Recognition of a zeta toxin domain protein by a helical minibinder

The binder covered a largely helical surface of a zeta toxin domain-containing protein from Valsaceae. Phenylalanine, leucine and methionine side chains formed a hydrophobic patch there, bordered by loops and charged residues. All structures were modelled, and whether a substitution strengthened, weakened or preserved binding was decided by calculation, not measurement.

Target sequence: MSTIQKKQSQSSTRTQPSKGQPPASTQKGIIISGFPCIGKSYLTKNKYEGRPVFDLDSSGYAKTEKGQQEYLNDVKKHAAIPRAIVLVSTHETFRKQMASNNLQYIRVFPSRDLKQEWLGRQENRAGGKDGLWKFMNDNWEMMAQIDKGFSGETSKKCVLKKGEYLGHVIPKLVGK

Starting binder sequence: QEESEEEREEREFQREMYRNILRFFAEEFREKGRPSEEELKKFLDEILDFLGHFIRFSEETYRRFLAEVKALVR

The 74-residue binder laid its first two helices across target L132, F135, M136, M142 and M143, with the second also reaching target T90 to R95. Each variant was made from the best design so far and compared with it, and its substitutions were carried forward only where stated.

1. The variant with F to L at position 54 and Y to D at position 62 was predicted to bind about as tightly as the starting design. In helix 2, binder F54 had rested against target M142, M143, Q145 and I146, whereas leucine only grazed M142 and Q145. In helix 3, aspartate gave up the tyrosine's contact with target K63. New contacts from binder F50 and L51 to target M143 may have compensated.

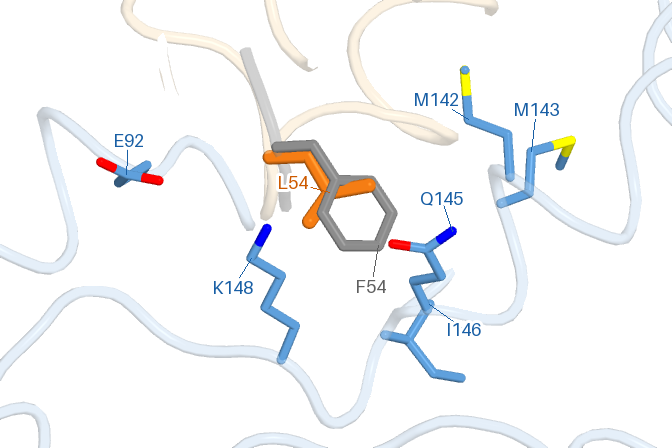
F to L at position 54 near target M142, M143, Q145 and I146, with the old side chain gray, the new one orange and target residues blue. In every panel, a dashed line is a polar contact in that particular model; the text goes by what most predictions agree on, which may be fewer bonds.

2. G to D at position 52 pushed predicted binding downward. This helix 2 glycine had formed a backbone-to-backbone hydrogen bond with target E92. The variant could not be placed reliably, but an acidic side chain would plausibly crowd so close an approach and repel the glutamate.

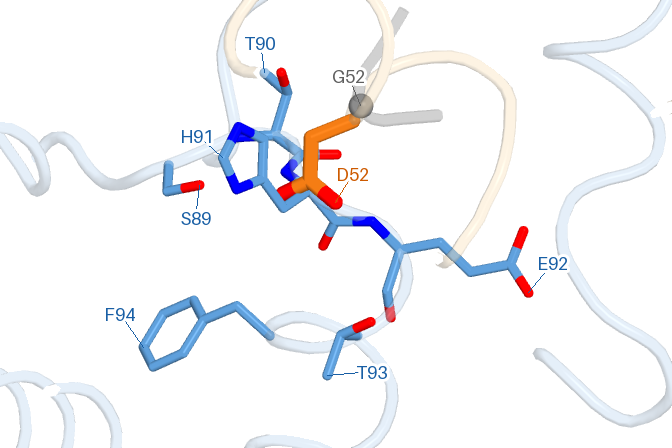
G to D at position 52, laid onto the earlier design's pose, beside target T90, H91 and E92.

3. Introducing E to P at position 6 improved predicted binding, and the substitution was kept. Both residues, near the start of helix 1, only brushed target S151, so the contacts did not explain the gain.

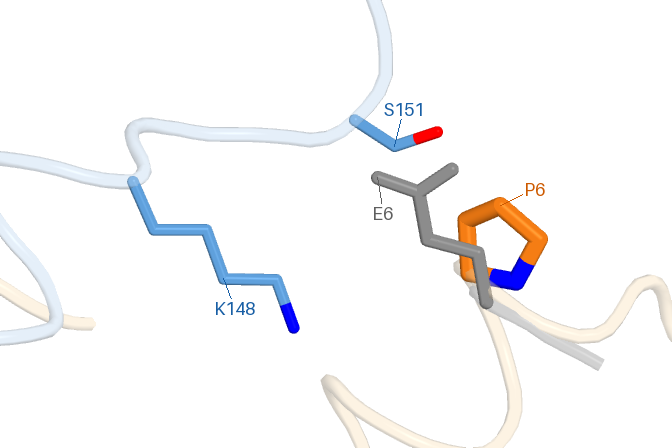
E to P at position 6, with target K148 and S151.

4. The variant with E to D at position 9 was expected to bind about as tightly as the best design so far. The shorter acid preserved the salt bridge from helix 1 to target K148, suggesting that either length could reach the lysine.

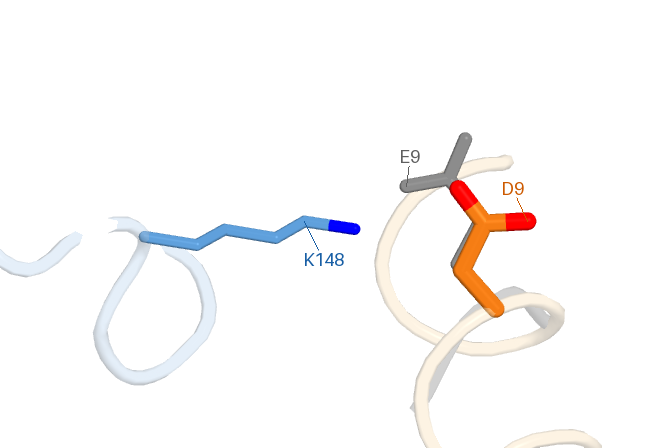
E to D at position 9, with target K148.

5. E to A at position 31 left predicted binding essentially level. Alanine gave up a salt bridge from helix 1 to target K134, which was perhaps dispensable because binder E28 also paired with that lysine.

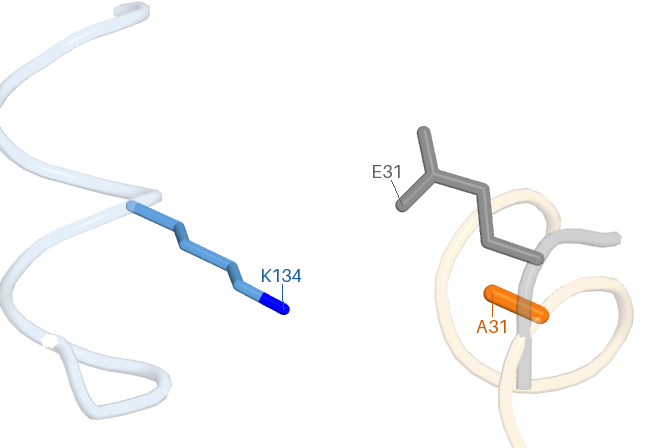
E to A at position 31, with target K134.

6. Introducing H to Q at position 53 and F to V at position 54 brought a large decline in predicted binding. Binder H53 had nestled against target F35, P36, T90 and H91, with hydrogen bonds involving T90 and R95, while binder F54 covered target F35, M142, M143, Q145 and I146. Both rings were lost together and no reliable binding geometry emerged, so this variant could not apportion the blame.

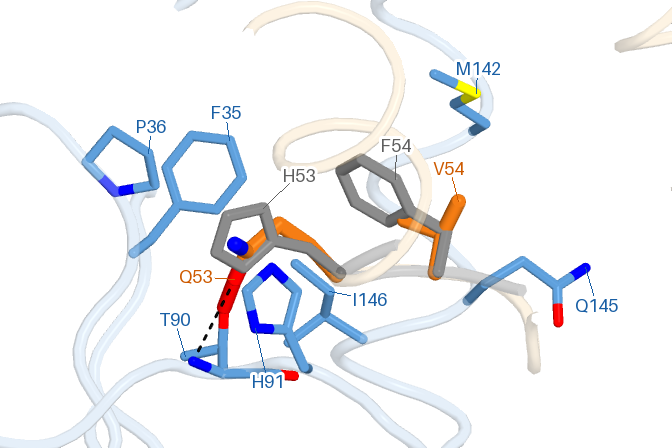
H to Q at position 53 and F to V at position 54, with target F35, P36, T90, H91, M142 and I146.

7. The variant with G to D at position 52, now in the design carrying P6, was predicted to bind far less tightly than the best design so far. Again it had no dependable placement, reinforcing the inference that the backbone pairing with target E92 did not accommodate aspartate.

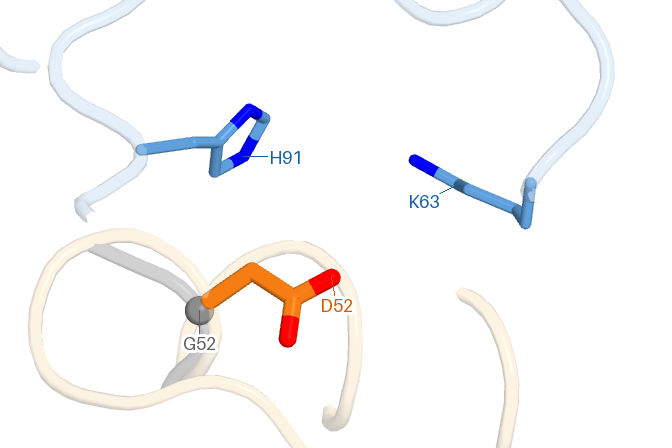
G to D at position 52, with target K63 and H91.

8. R to S at position 56 moved computed binding upward and was carried forward. In the loop after helix 2, arginine had held its positive charge near target K96. Serine instead hydrogen-bonded to target K96 and E92, with a backbone hydrogen bond to E92 as well. A small, neutral hydroxyl probably suited this pair of opposite charges better.

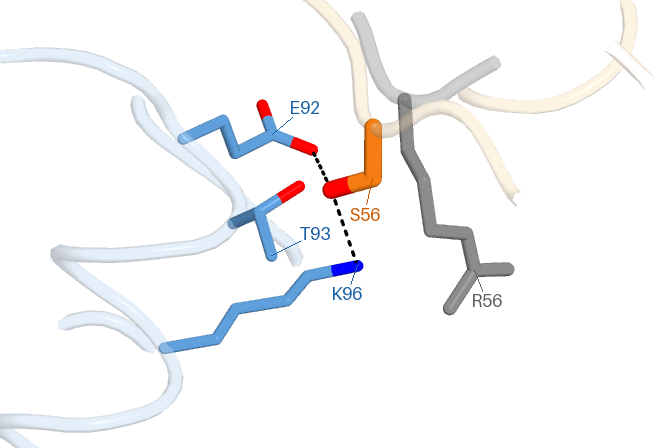
R to S at position 56, with target E92, T93 and K96.

9. Introducing E to Y at position 28 improved predicted binding, and the tyrosine was retained. A salt bridge from helix 1 to target K134 gave way to packing against target G131 and K134. Glycine leaves its backbone exposed and lysine has a long hydrocarbon stem, so a flat ring may have gained more here than an exposed ion pair.

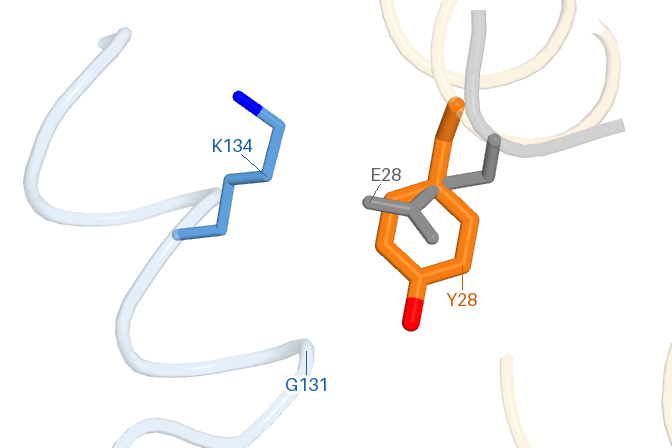
E to Y at position 28, with target G131 and K134.

10. The variant with P to D at position 6 and I to V at position 21 was predicted to bind more tightly and became the best design so far. Aspartate lightly touched target K148 as well as S151, and valine kept the isoleucine's contact with target F135. Binder E10 lost a salt bridge to target K96. These shifts gave no clear explanation, and neither substitution could be credited alone.

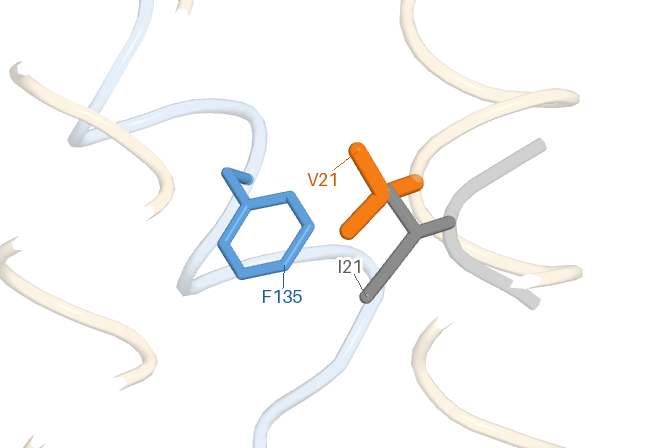
I to V at position 21, with target F135.

11. L to V at position 51 together with F to V at position 54 raised predicted binding, and both were kept. Binder V51 still lay against target F135. Binder V54 retained target M143, Q145 and I146 but released F35 and M142, and binder H53 lost a hydrogen bond to target H91. Fewer contacts did not account for the gain. Valine was evidently tolerated at position 54 in this setting, however, which pointed to the loss of H53 as the likelier problem in variant 6.

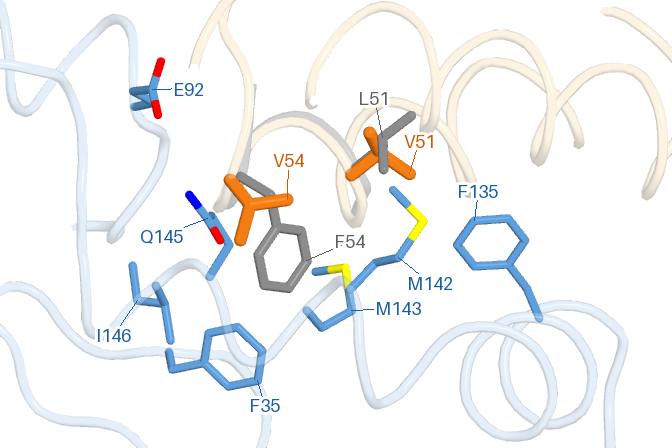
L to V at position 51 and F to V at position 54, with target F135, M143, Q145 and I146.

12. Introducing F to Y at position 50 produced no appreciable shift in predicted binding. From helix 2, either ring sat among target F35, P36, L132, F135, M136 and M143. The pocket appeared to accept the hydroxyl without rewarding it.

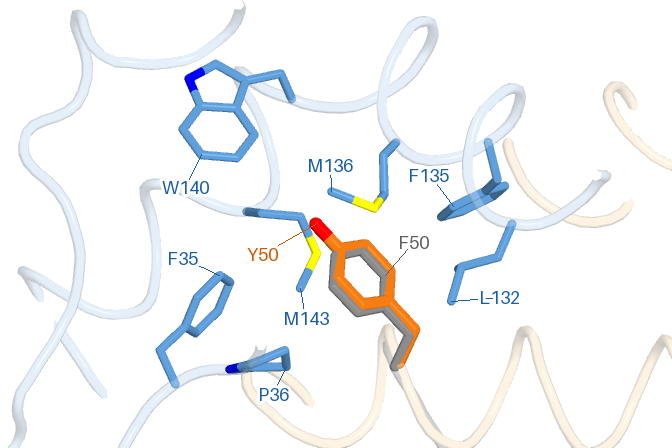
F to Y at position 50, with target F35, P36, L132, F135, M136 and M143.

13. The variant with E to R at position 10 was predicted to bind less tightly than the best design so far. Glutamate, in helix 1, had touched target F150 and lain near the like charge of target E92. Arginine bridged to E92 and hydrogen-bonded to the target G149 backbone, but it also approached positively charged target R95, and binder E9 lost its bridge to target K148. Those costs may have outweighed the new bonds.

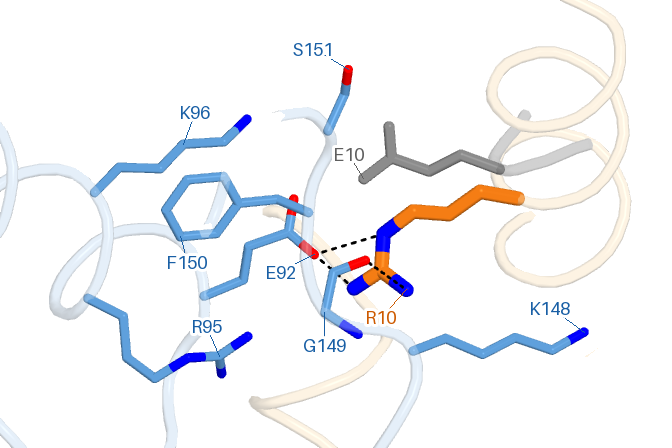
E to R at position 10, with target E92, R95, K148, G149 and F150.

14. Q to R at position 14 moved predicted binding neither up nor down. This helix 1 glutamine had only skimmed target E92, and arginine made no lasting contact despite its complementary charge.

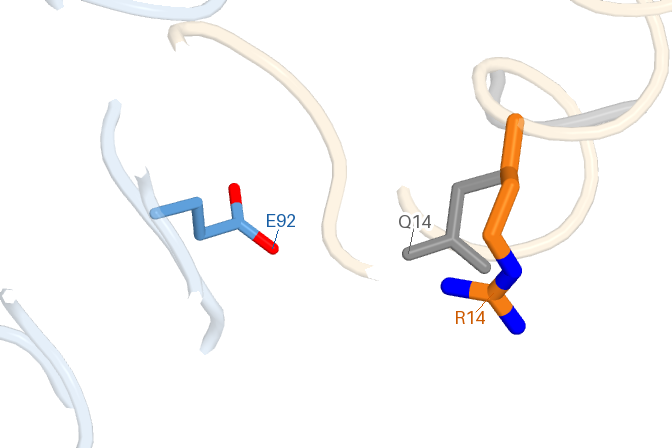
Q to R at position 14, with target E92.

15. Introducing F to M at position 13 and R to K at position 30 caused a large fall in predicted binding. Binder F13 had covered target M142 and Q145, but methionine reached only Q145, and binder H53 lost its backbone hydrogen bond to target R95. Neither residue at position 30 steadily touched the target, making the missing ring the likelier cause, although the two helix 1 substitutions were not separated.

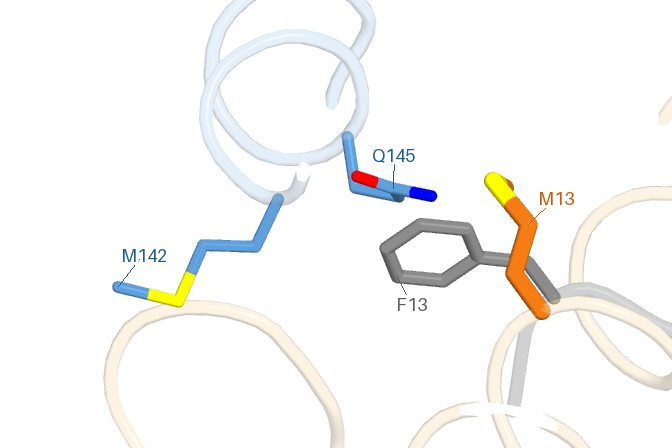
F to M at position 13, with target M142 and Q145.

16. The variant with N to W at position 20 was predicted to bind far less tightly than the best design so far. Asparagine had hydrogen-bonded to target N139 and rested on M142, whereas tryptophan scarcely met N139. Binder E9, E10 and F13 also lost contacts, suggesting that the bulky ring had displaced helix 1.

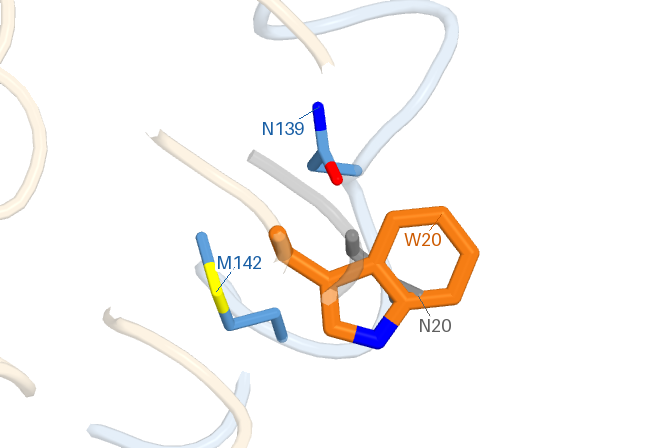
N to W at position 20, with target N139 and M142.

17. G to E at position 33 combined with F to Y at position 50 left computed binding about where it was. Position 33, in a binder loop, had no steady target contact with either residue. Tyrosine again occupied the hydrophobic pocket, this time without touching target P36.

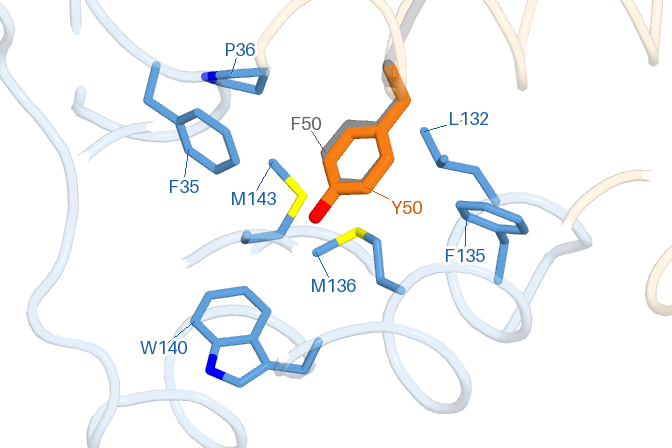
F to Y at position 50, with target F35, P36, L132, F135 and M136.

18. Introducing D to M at position 6 and F to K at position 50 led to a large decline in predicted binding. Methionine lost only the aspartate's glancing contacts, but lysine kept just target L132 of the whole pocket, and binder E9, F13 and N20 also lost partners. Replacing a ring with a charged chain in hydrophobic surroundings was the probable cause, though it was not tested alone.

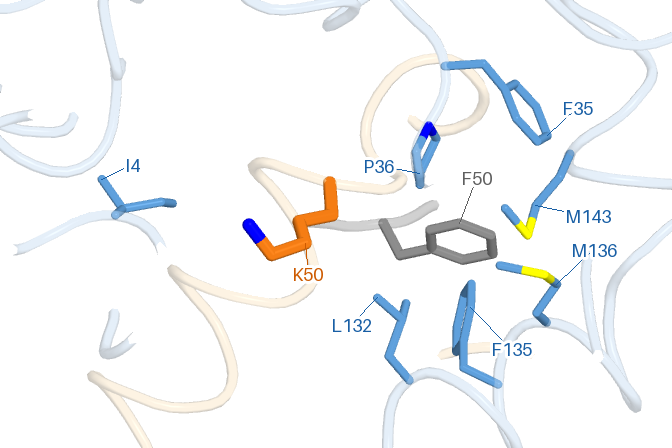
F to K at position 50, with target F35, P36, L132, F135, M136 and M143.

The best design overall was variant 11, which differed from the start by carrying D6, V21, Y28, V51, V54 and S56. Its interface was modelled with confidence, and its predicted binding was far stronger than that of the starting design.

Final binder sequence: QEESEDEREEREFQREMYRNVLRFFAEYFREKGRPSEEELKKFLDEILDFVGHVISFSEETYRRFLAEVKALVR

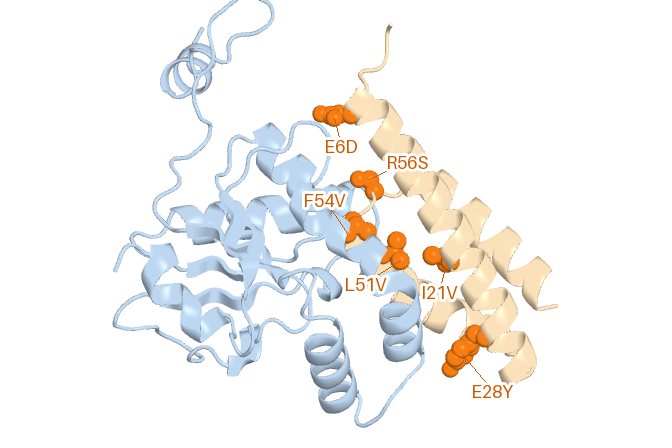
The final complex, with the target pale blue, the binder pale orange and the side chains that differ from the start as orange spheres.

For this target, the predictions favored an aromatic ring at binder position 50, either F or Y, in the pocket around target L132, F135 and M136. Valines at binder positions 21 and 51 sufficed against target F135, as did valine at position 54 against target M143 and I146. Next to this core they favored binder G52 for its backbone pairing with target E92, and probably H53 against target F35, P36 and T90. Along helix 1 they favored a compact polar N20 facing target N139, Y28 over target G131 and K134, and probably F13 on target M142. Either acid at binder position 9 served target K148, and a small hydroxyl at position 56 suited target E92 and K96.

The predictions argued against aspartate at binder position 52, tryptophan at position 20, arginine at positions 10 and 56 and, less directly, lysine at position 50. Well-fitted packing and neutral hydrogen bonds generally appeared more valuable on this surface than additional salt bridges at its rim.